# Editing a nanobody against ribosomal protein bS20

The target is bS20, a protein of the small ribosomal subunit, from Planctomycetota.

Target sequence: MPNTKSAEKRLRQNHDRRAQNRIVRTILRNQIRRVRAAAAAGEHEQAEAECRIANKKLDQAKAKNIIHANKASRLKSRLQSMLKRAKQAA

Starting nanobody (VHH, 118 residues): QVQLVESGGGLVQPGGSLRLSCAASGFTISNHYMIWVRQAPGKGPEWIAYIDPEGNRYRDDSTKGRFTISRDNAKNTLYLQMTSLKPEDTALYYCARFDTREQQIEYRGPGTQVTVSS

The two are predicted to dock like this:
């Protein structure tokens, strides 16, 4: 007797996980945009605060394999470099 | 005990508007990421909008700016203002508390049905 209920449960779980991962990626993208916007506005203290939040969320997403570790590292490095350049230009 | 109860759904004509409410109890909504999600029959869930603890509001581009999330912290209630409704917006709409540490929906309500049809 086939176990179609187990297969249907797995499909539903995959749809839910995919939807939740999209939310996480969007939250990350929006947080990074907040860092860049604050830096571009010359609000360096705010930009650093937003960056600390972004770094924490990148680490959390990496830990759940929602983004690749290399991507998390590159984004964190790019944000720090951008903040450093923005402060030096001020 | 954490509870989320949605209301405000119903039958509406294309072009119409609805305001959905999500009454929360057992926790303070302003301490959490709160999201609106919809699910049409036979489809996977689709997030619509979220509001973070600081009150920043974001929405998915799929609704083309027609839906706006908000909250009233004094009433511990989340809202979704929907305008220019289309038949493709027909779905079960529910609110959820999103755990950014565990990267998943923690709690959700039973949802309120929105049906857009002439």

The site is almost entirely helical. The target's Ile23, Val24 and Ile27 form a hydrophobic patch, bordered by polar Gln20, Asn30 and Gln60 and positively charged Arg34, Lys57 and Lys64. Numbering runs sequentially along each chain, without an antibody scheme. All structures and binding outcomes here are computed predictions, not experimental measurements.

1. Asn56Gly removes a CDR2 side chain that hydrogen-bonds to the target's Arg34. Would ordering this mutant give you a better binder than the starting design? Prediction: No, an equivalent binder. Glycine makes no lasting contact, which suggests that the hydrogen bond adds little. The starting design remains the current lead.

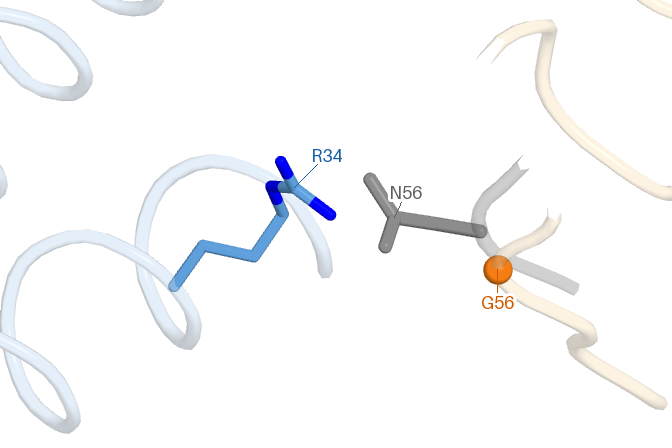
Asn56Gly beside target Arg34, with the old side chain in gray, the new residue in orange and the target in blue. The close-ups each come from a single predicted structure, whose polar contacts are dashed; only those that persist from model to model count as bonds in the text.

2. Glu106Asp shortens an acidic CDR3 residue that has no stable contact with the target. Does this raise, lower or preserve binding? Prediction: Preserves it. Aspartate keeps the charge and likewise finds no partner. Binder Phe98 loses its contact with target Gln20 at no apparent cost, and the edit is not kept.

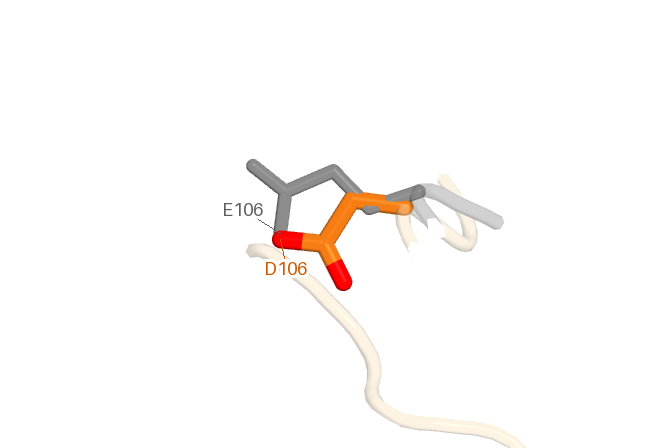
Glu106Asp, with no target residue close enough to draw.

3. Gln103Ala trims a CDR3 side chain that rests against the target's Val24, Lys64 and Ile66. Which word fits this mutant's binding, stronger or weaker? Prediction: Stronger, by a large margin. Alanine only grazes target Gln20, Val24 and Ile66, but other binder residues gain contacts. Tyr33 lies against target Lys57, Thr100 hydrogen-bonds to that lysine, and Arg101 meets target Gln60. A small side chain may let the loop settle better, while sparing a polar amide from partly hydrophobic surroundings. This mutant becomes the current lead.

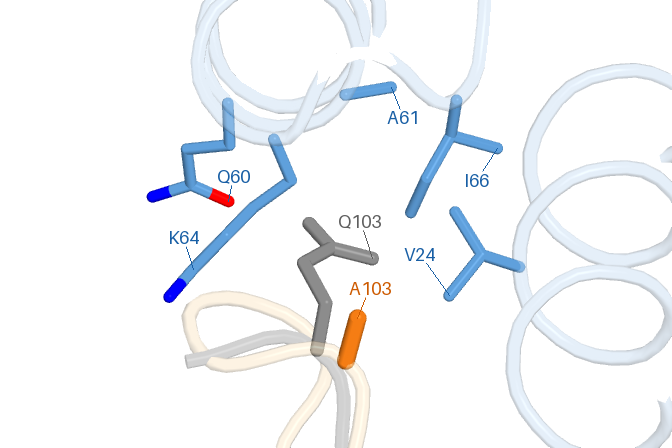
Gln103Ala among target Val24, Gln60, Ala61, Lys64 and Ile66.

4. Gln104Ser shrinks the next CDR3 residue, which only brushes the target's Gln20. How well does the nanobody bind afterward? Prediction: Probably about as well as before. Serine keeps the same faint contact, so glutamine's extra length seems unnecessary. The current lead is unchanged.

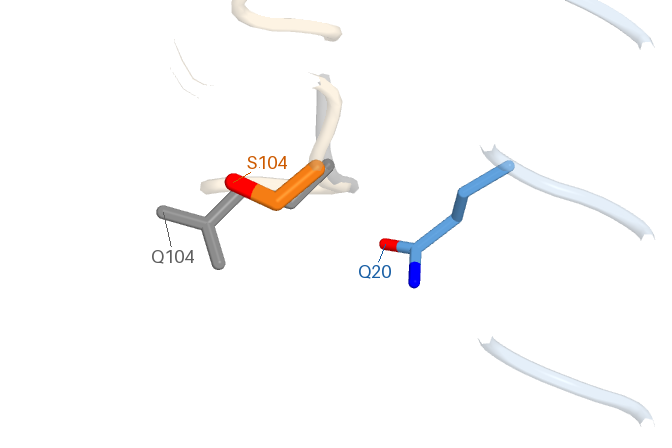
Gln104Ser next to target Gln20.

5. Tyr33Asp puts a short acid in place of a CDR1 ring that lies against the target's Ile27 and Lys57. Would this give you a better binder than the current lead? Prediction: No, a far worse one. Aspartate hardly reaches Lys57, and the nanobody shifts on the target. Binder Asp52 and Glu54 form salt bridges with target Lys57 and Lys56, respectively, but binder Phe98 leaves target Ile27 and binder Tyr50 loses its hydrogen bond to target Asn30. New charge pairs apparently cannot replace aromatic cover over the hydrophobic patch.

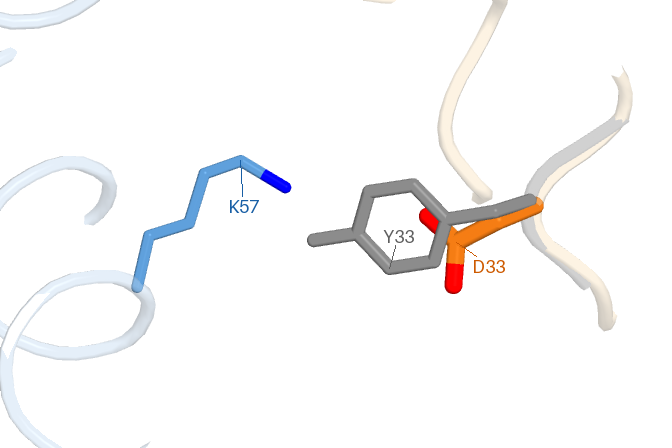
Tyr33Asp near target Lys57, with the old binder laid onto the new pose.

6. Gln104Tyr places an aromatic ring where glutamine lightly touches the target's Gln20. Does binding rise, fall or hold? Prediction: It falls. Tyrosine makes the same slight contact, and a salt bridge between binder Asp60 and target Arg22 disappears. Since serine is tolerated here, bulk may be the difficulty, though the local contacts do not show why.

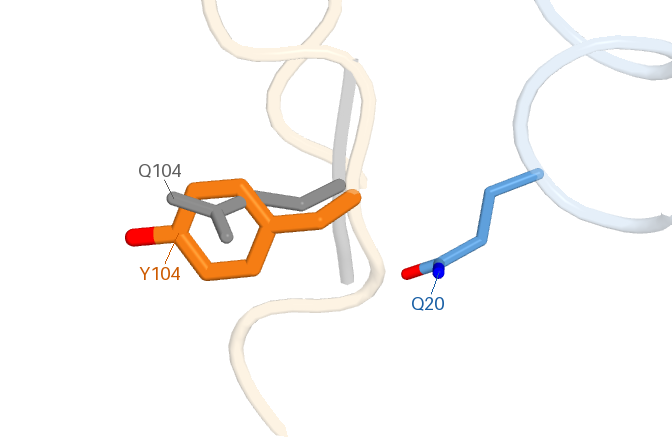
Gln104Tyr next to target Gln20.

7. Tyr33Lys and Ala103Lys add two positive charges. The tyrosine sits against target Ile27 and Lys57, while the alanine skims target Gln20, Val24 and Ile66. Is binding stronger or weaker? Prediction: Much weaker. The mutant cannot be placed reliably on the target, so its contacts are unknown. Repulsion from target Lys57 and Lys64 is plausible, as are crowding and the loss of the ring, but the effects of the two edits cannot be separated.

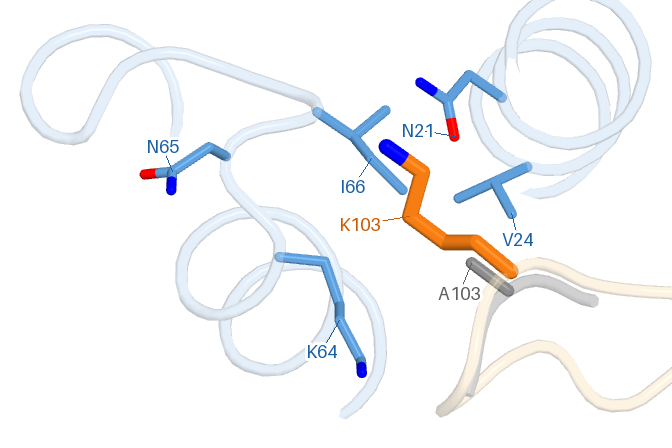
Ala103Lys near target Asn21, Val24, Lys64, Asn65 and Ile66, with the mutant laid onto the earlier design's pose.

8. Tyr58Pro replaces a CDR2 ring that leans on the target's Asn30. How well does this mutant bind? Prediction: Probably about as well as the current lead. Proline just brushes target Thr26 and Asn30. The hydrogen bond from binder Tyr50 to Asn30 gives way to one from the backbone of binder Arg59, and binder Asp60 trades target Arg22 for Arg29 and Arg33. These gains may offset the losses. The edit is not carried forward.

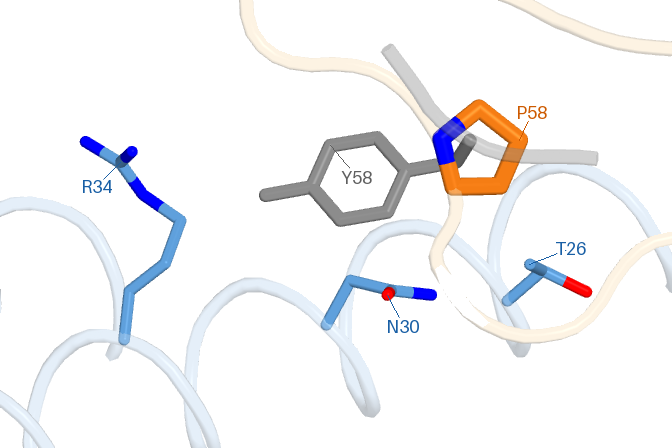
Tyr58Pro beside target Thr26, Asn30 and Arg34.

9. Asn56Trp and Arg101Leu make two positions more hydrophobic. The asparagine hydrogen-bonds to target Arg34, and the arginine, in CDR3, rests on target Gln60. Would ordering the pair give you a better binder? Prediction: No, a worse binder. Tryptophan lies against Arg34 without the hydrogen bond, leucine still meets Gln60, and binder Asp52 gains a salt bridge to Arg34. Greasy side chains may suit this polar rim poorly, although either edit could be responsible.

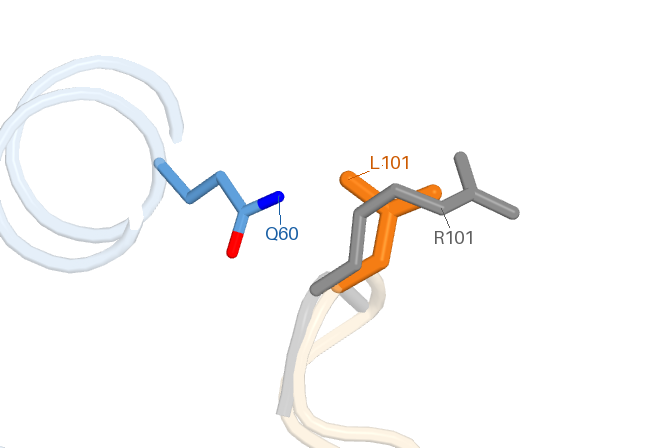
Arg101Leu against target Gln60.

10. Tyr58Phe removes the hydroxyl from the ring on target Asn30, and Ala103Leu enlarges the residue that grazes target Gln20, Val24 and Ile66. Do they raise, lower or preserve binding? Prediction: They lower it sharply. Phenylalanine keeps the Asn30 contact, while leucine presses against target Val24, Gln60, Ala61 and Lys64. Binder Tyr33, Asn56 and Phe98 lose their respective contacts with target Lys57, Arg34 and Gln20. Added bulk may unsettle the interface, but this pair alone cannot assign the blame.

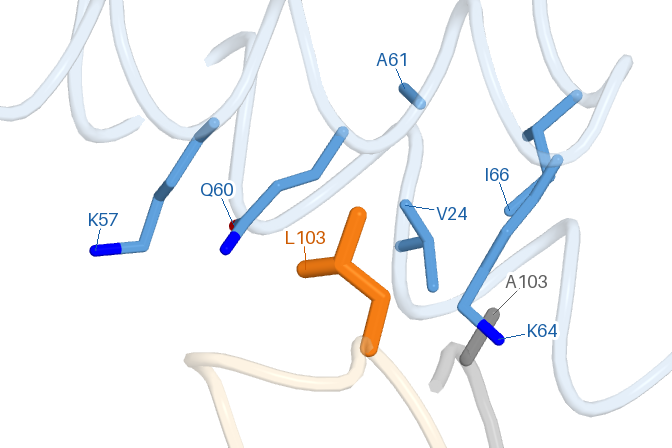
Ala103Leu in the double mutant, among target Val24, Lys57, Gln60, Ala61, Lys64 and Ile66.

11. Ala103Leu now comes alone, again replacing the methyl group that skims target Gln20, Val24 and Ile66. Is binding stronger or weaker? Prediction: Far weaker. Leucine contacts target Val24, Gln60, Ala61, Lys64 and Ile66, yet binder Thr100 loses its hydrogen bond to target Lys57 and binder Phe98 leaves target Gln20. This edit is enough to account for a large loss in the previous mutant. With both glutamine and leucine faring worse than alanine, size seems to matter more than polarity here.

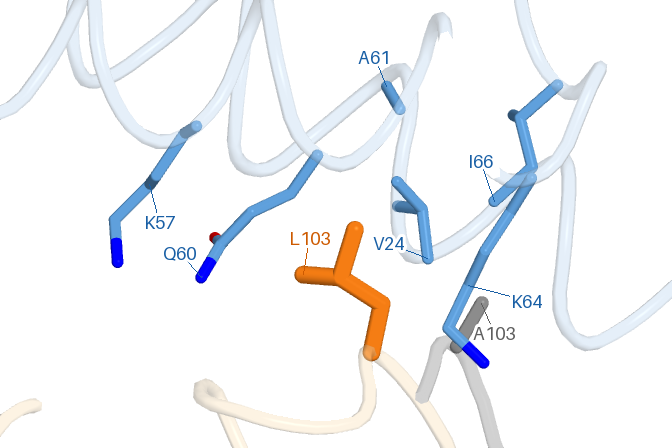
Ala103Leu alone, among target Val24, Lys57, Gln60, Ala61, Lys64 and Ile66.

12. Tyr50Val shortens a CDR2 residue that covers target Ile27 and hydrogen-bonds to target Asn30. How well does the nanobody bind now? Prediction: Probably less well than before. Valine does neither job and only grazes target Ile23. Binder Tyr58 picks up contact with Ile27, but binder Phe98 loses it. A short, branched side chain probably lacks the reach to span the patch and its polar edge.

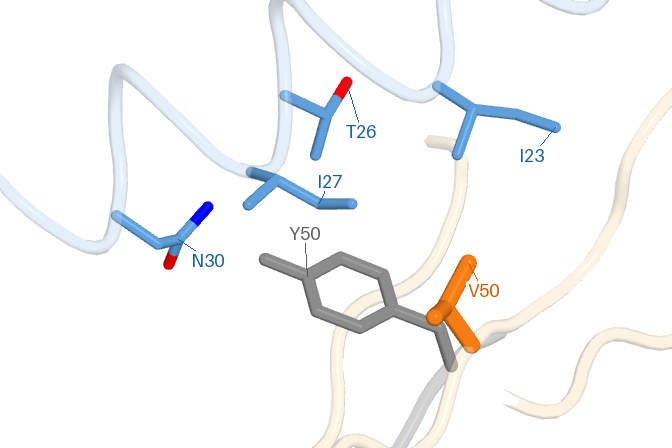
Tyr50Val near target Ile23, Thr26, Ile27 and Asn30.

13. Asp99Ser removes a negative charge from a CDR3 position with no lasting target contact. Would ordering it give you a better binder than you have now? Prediction: Yes, a better binder. Serine has no steady partner either, but its neighbor Thr100 now nestles against target Ile27 and Lys57 and hydrogen-bonds to target Gln60. The benefit appears indirect, perhaps through the shape of the loop. This mutant, which also carries Gln103Ala, becomes the current lead.

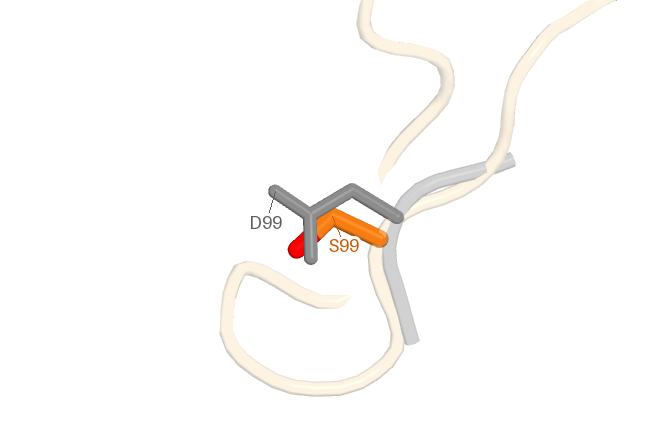
Asp99Ser, with no target residue near enough to show.

14. Glu54Gln neutralizes a CDR2 residue that brushes target Ile53, and Ile105Phe enlarges a CDR3 residue whose backbone hydrogen-bonds to target Gln20. Do they raise, lower or preserve binding? Prediction: They raise it. Glutamine settles against Ile53, while phenylalanine keeps the backbone bond and lies across target Gln20 and Ile23. In the binder's framework, Pro45 meets target Ala19 and Arg108 forms a salt bridge with target Asp16. A neutral amide may sit more easily beside isoleucine, and the ring may cover more of the patch, but neither edit can be credited alone. Both join the current lead.

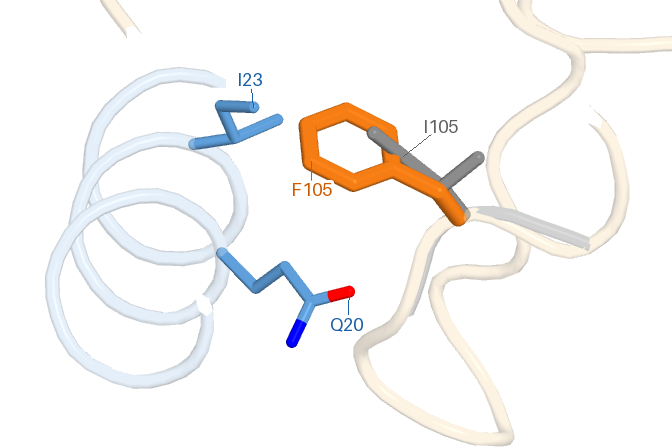
Ile105Phe against target Gln20 and Ile23.

15. Arg101Ser shortens the side chain resting on target Gln60, and Ala103Gln restores glutamine where alanine now sits against target Lys64. Which word fits, stronger or weaker? Prediction: Weaker. Serine only skims Gln60 and Lys64, while glutamine again contacts target Val24, Lys64 and Ile66. The loss fits a preference for a small residue at binder position 103, although removing the arginine may also matter.

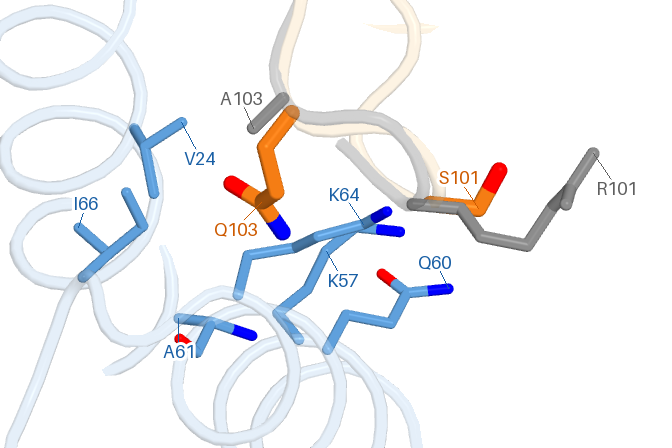
Arg101Ser and Ala103Gln among target Val24, Lys57, Gln60, Ala61, Lys64 and Ile66.

16. Tyr33Trp enlarges the ring that lies against target Ile27 and Lys57. How well does this mutant bind? Prediction: Probably far less well than the current lead. Tryptophan keeps both partners, but binder Thr100 loses its hydrogen bond to target Gln60 and binder Ala103 parts from target Lys64. The larger ring may nudge CDR3 out of place, though these changes only partly explain so large a drop.

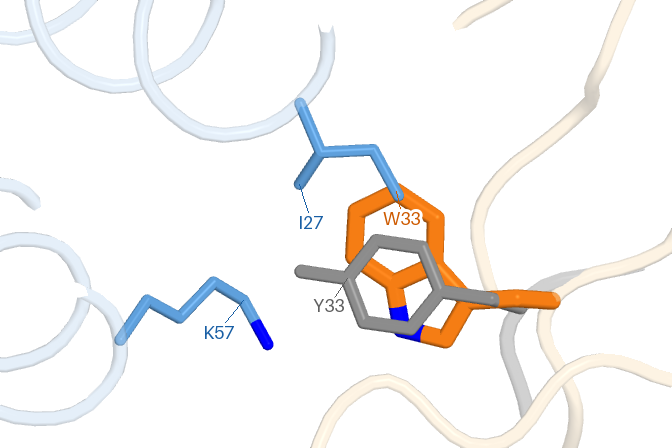
Tyr33Trp against target Ile27 and Lys57.

17. Tyr33Met puts a flexible chain in place of the ring on target Ile27 and Lys57, and Tyr58His puts a smaller ring in place of the one on target Asn30. Would this pair give you a better binder? Prediction: No, a far worse binder. Methionine holds only Ile27, while histidine stays on Asn30 and adds a hydrogen bond. Binder Thr100 loses its packing against target Lys57 and its bond to Gln60, and binder Asn56 loses its bond to target Arg34. The earlier mutants make Tyr33Met the likelier cause, though it is not tested alone.

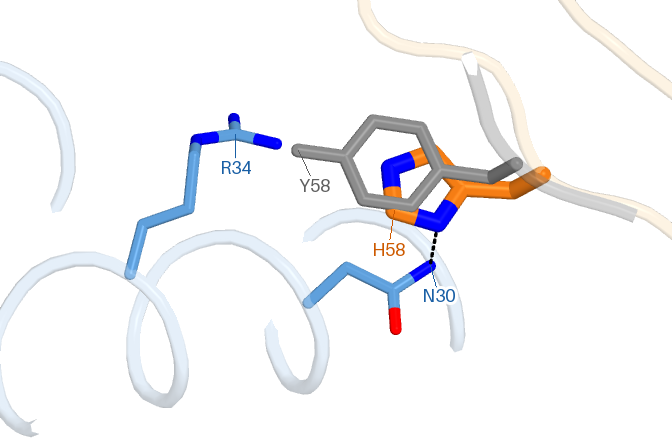
Tyr58His beside target Asn30 and Arg34.

The best design overall carries Glu54Gln, Asp99Ser, Gln103Ala and Ile105Phe. It is predicted to bind far better than the start, and its interface is modelled with confidence.

Final sequence: QVQLVESGGGLVQPGGSLRLSCAASGFTISNHYMIWVRQAPGKGPEWIAYIDPQGNRYRDDSTKGRFTISRDNAKNTLYLQMTSLKPEDTALYYCARFSTREAQFEYRGPGTQVTVSS

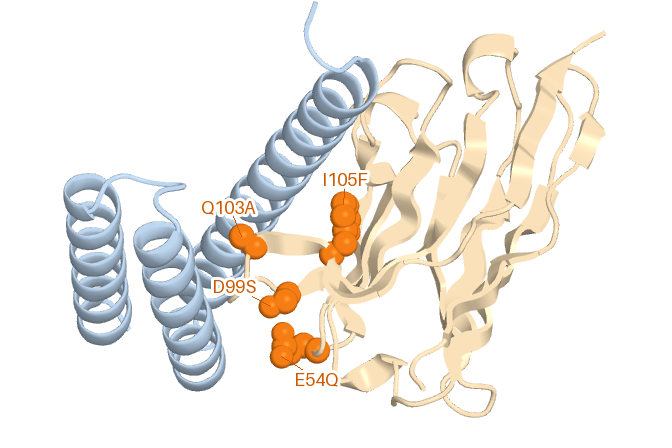
The whole final complex, with the target in pale blue, the binder in pale orange and the side chains that differ from the start as orange spheres.

Against this target, the predictions favor aromatic cover over the hydrophobic patch of Ile23, Val24 and Ile27, supplied by binder Tyr33, Trp47, Tyr50, Phe98 and Phe105. Tyrosine is preferred at position 50 and especially at 33, where even tryptophan fares badly. The roles of Trp47 and Phe98 are inferred from contacts alone.

In CDR3, they favor a small alanine at 103 and a neutral serine at 99, which seem to help binder Thr100 engage target Lys57 and Gln60. Binder Gln54 and Phe105 are favored as a pair. Positions 56, 58, 104 and 106 each tolerate a substitution without gain.

The predictions argue against replacing binder Tyr33, shortening Tyr50, adding bulk at 103 or 104, and making 56 and 101 hydrophobic together. A side chain that touches more of this target can still lower predicted binding, so judge each edit by what happens across the whole interface.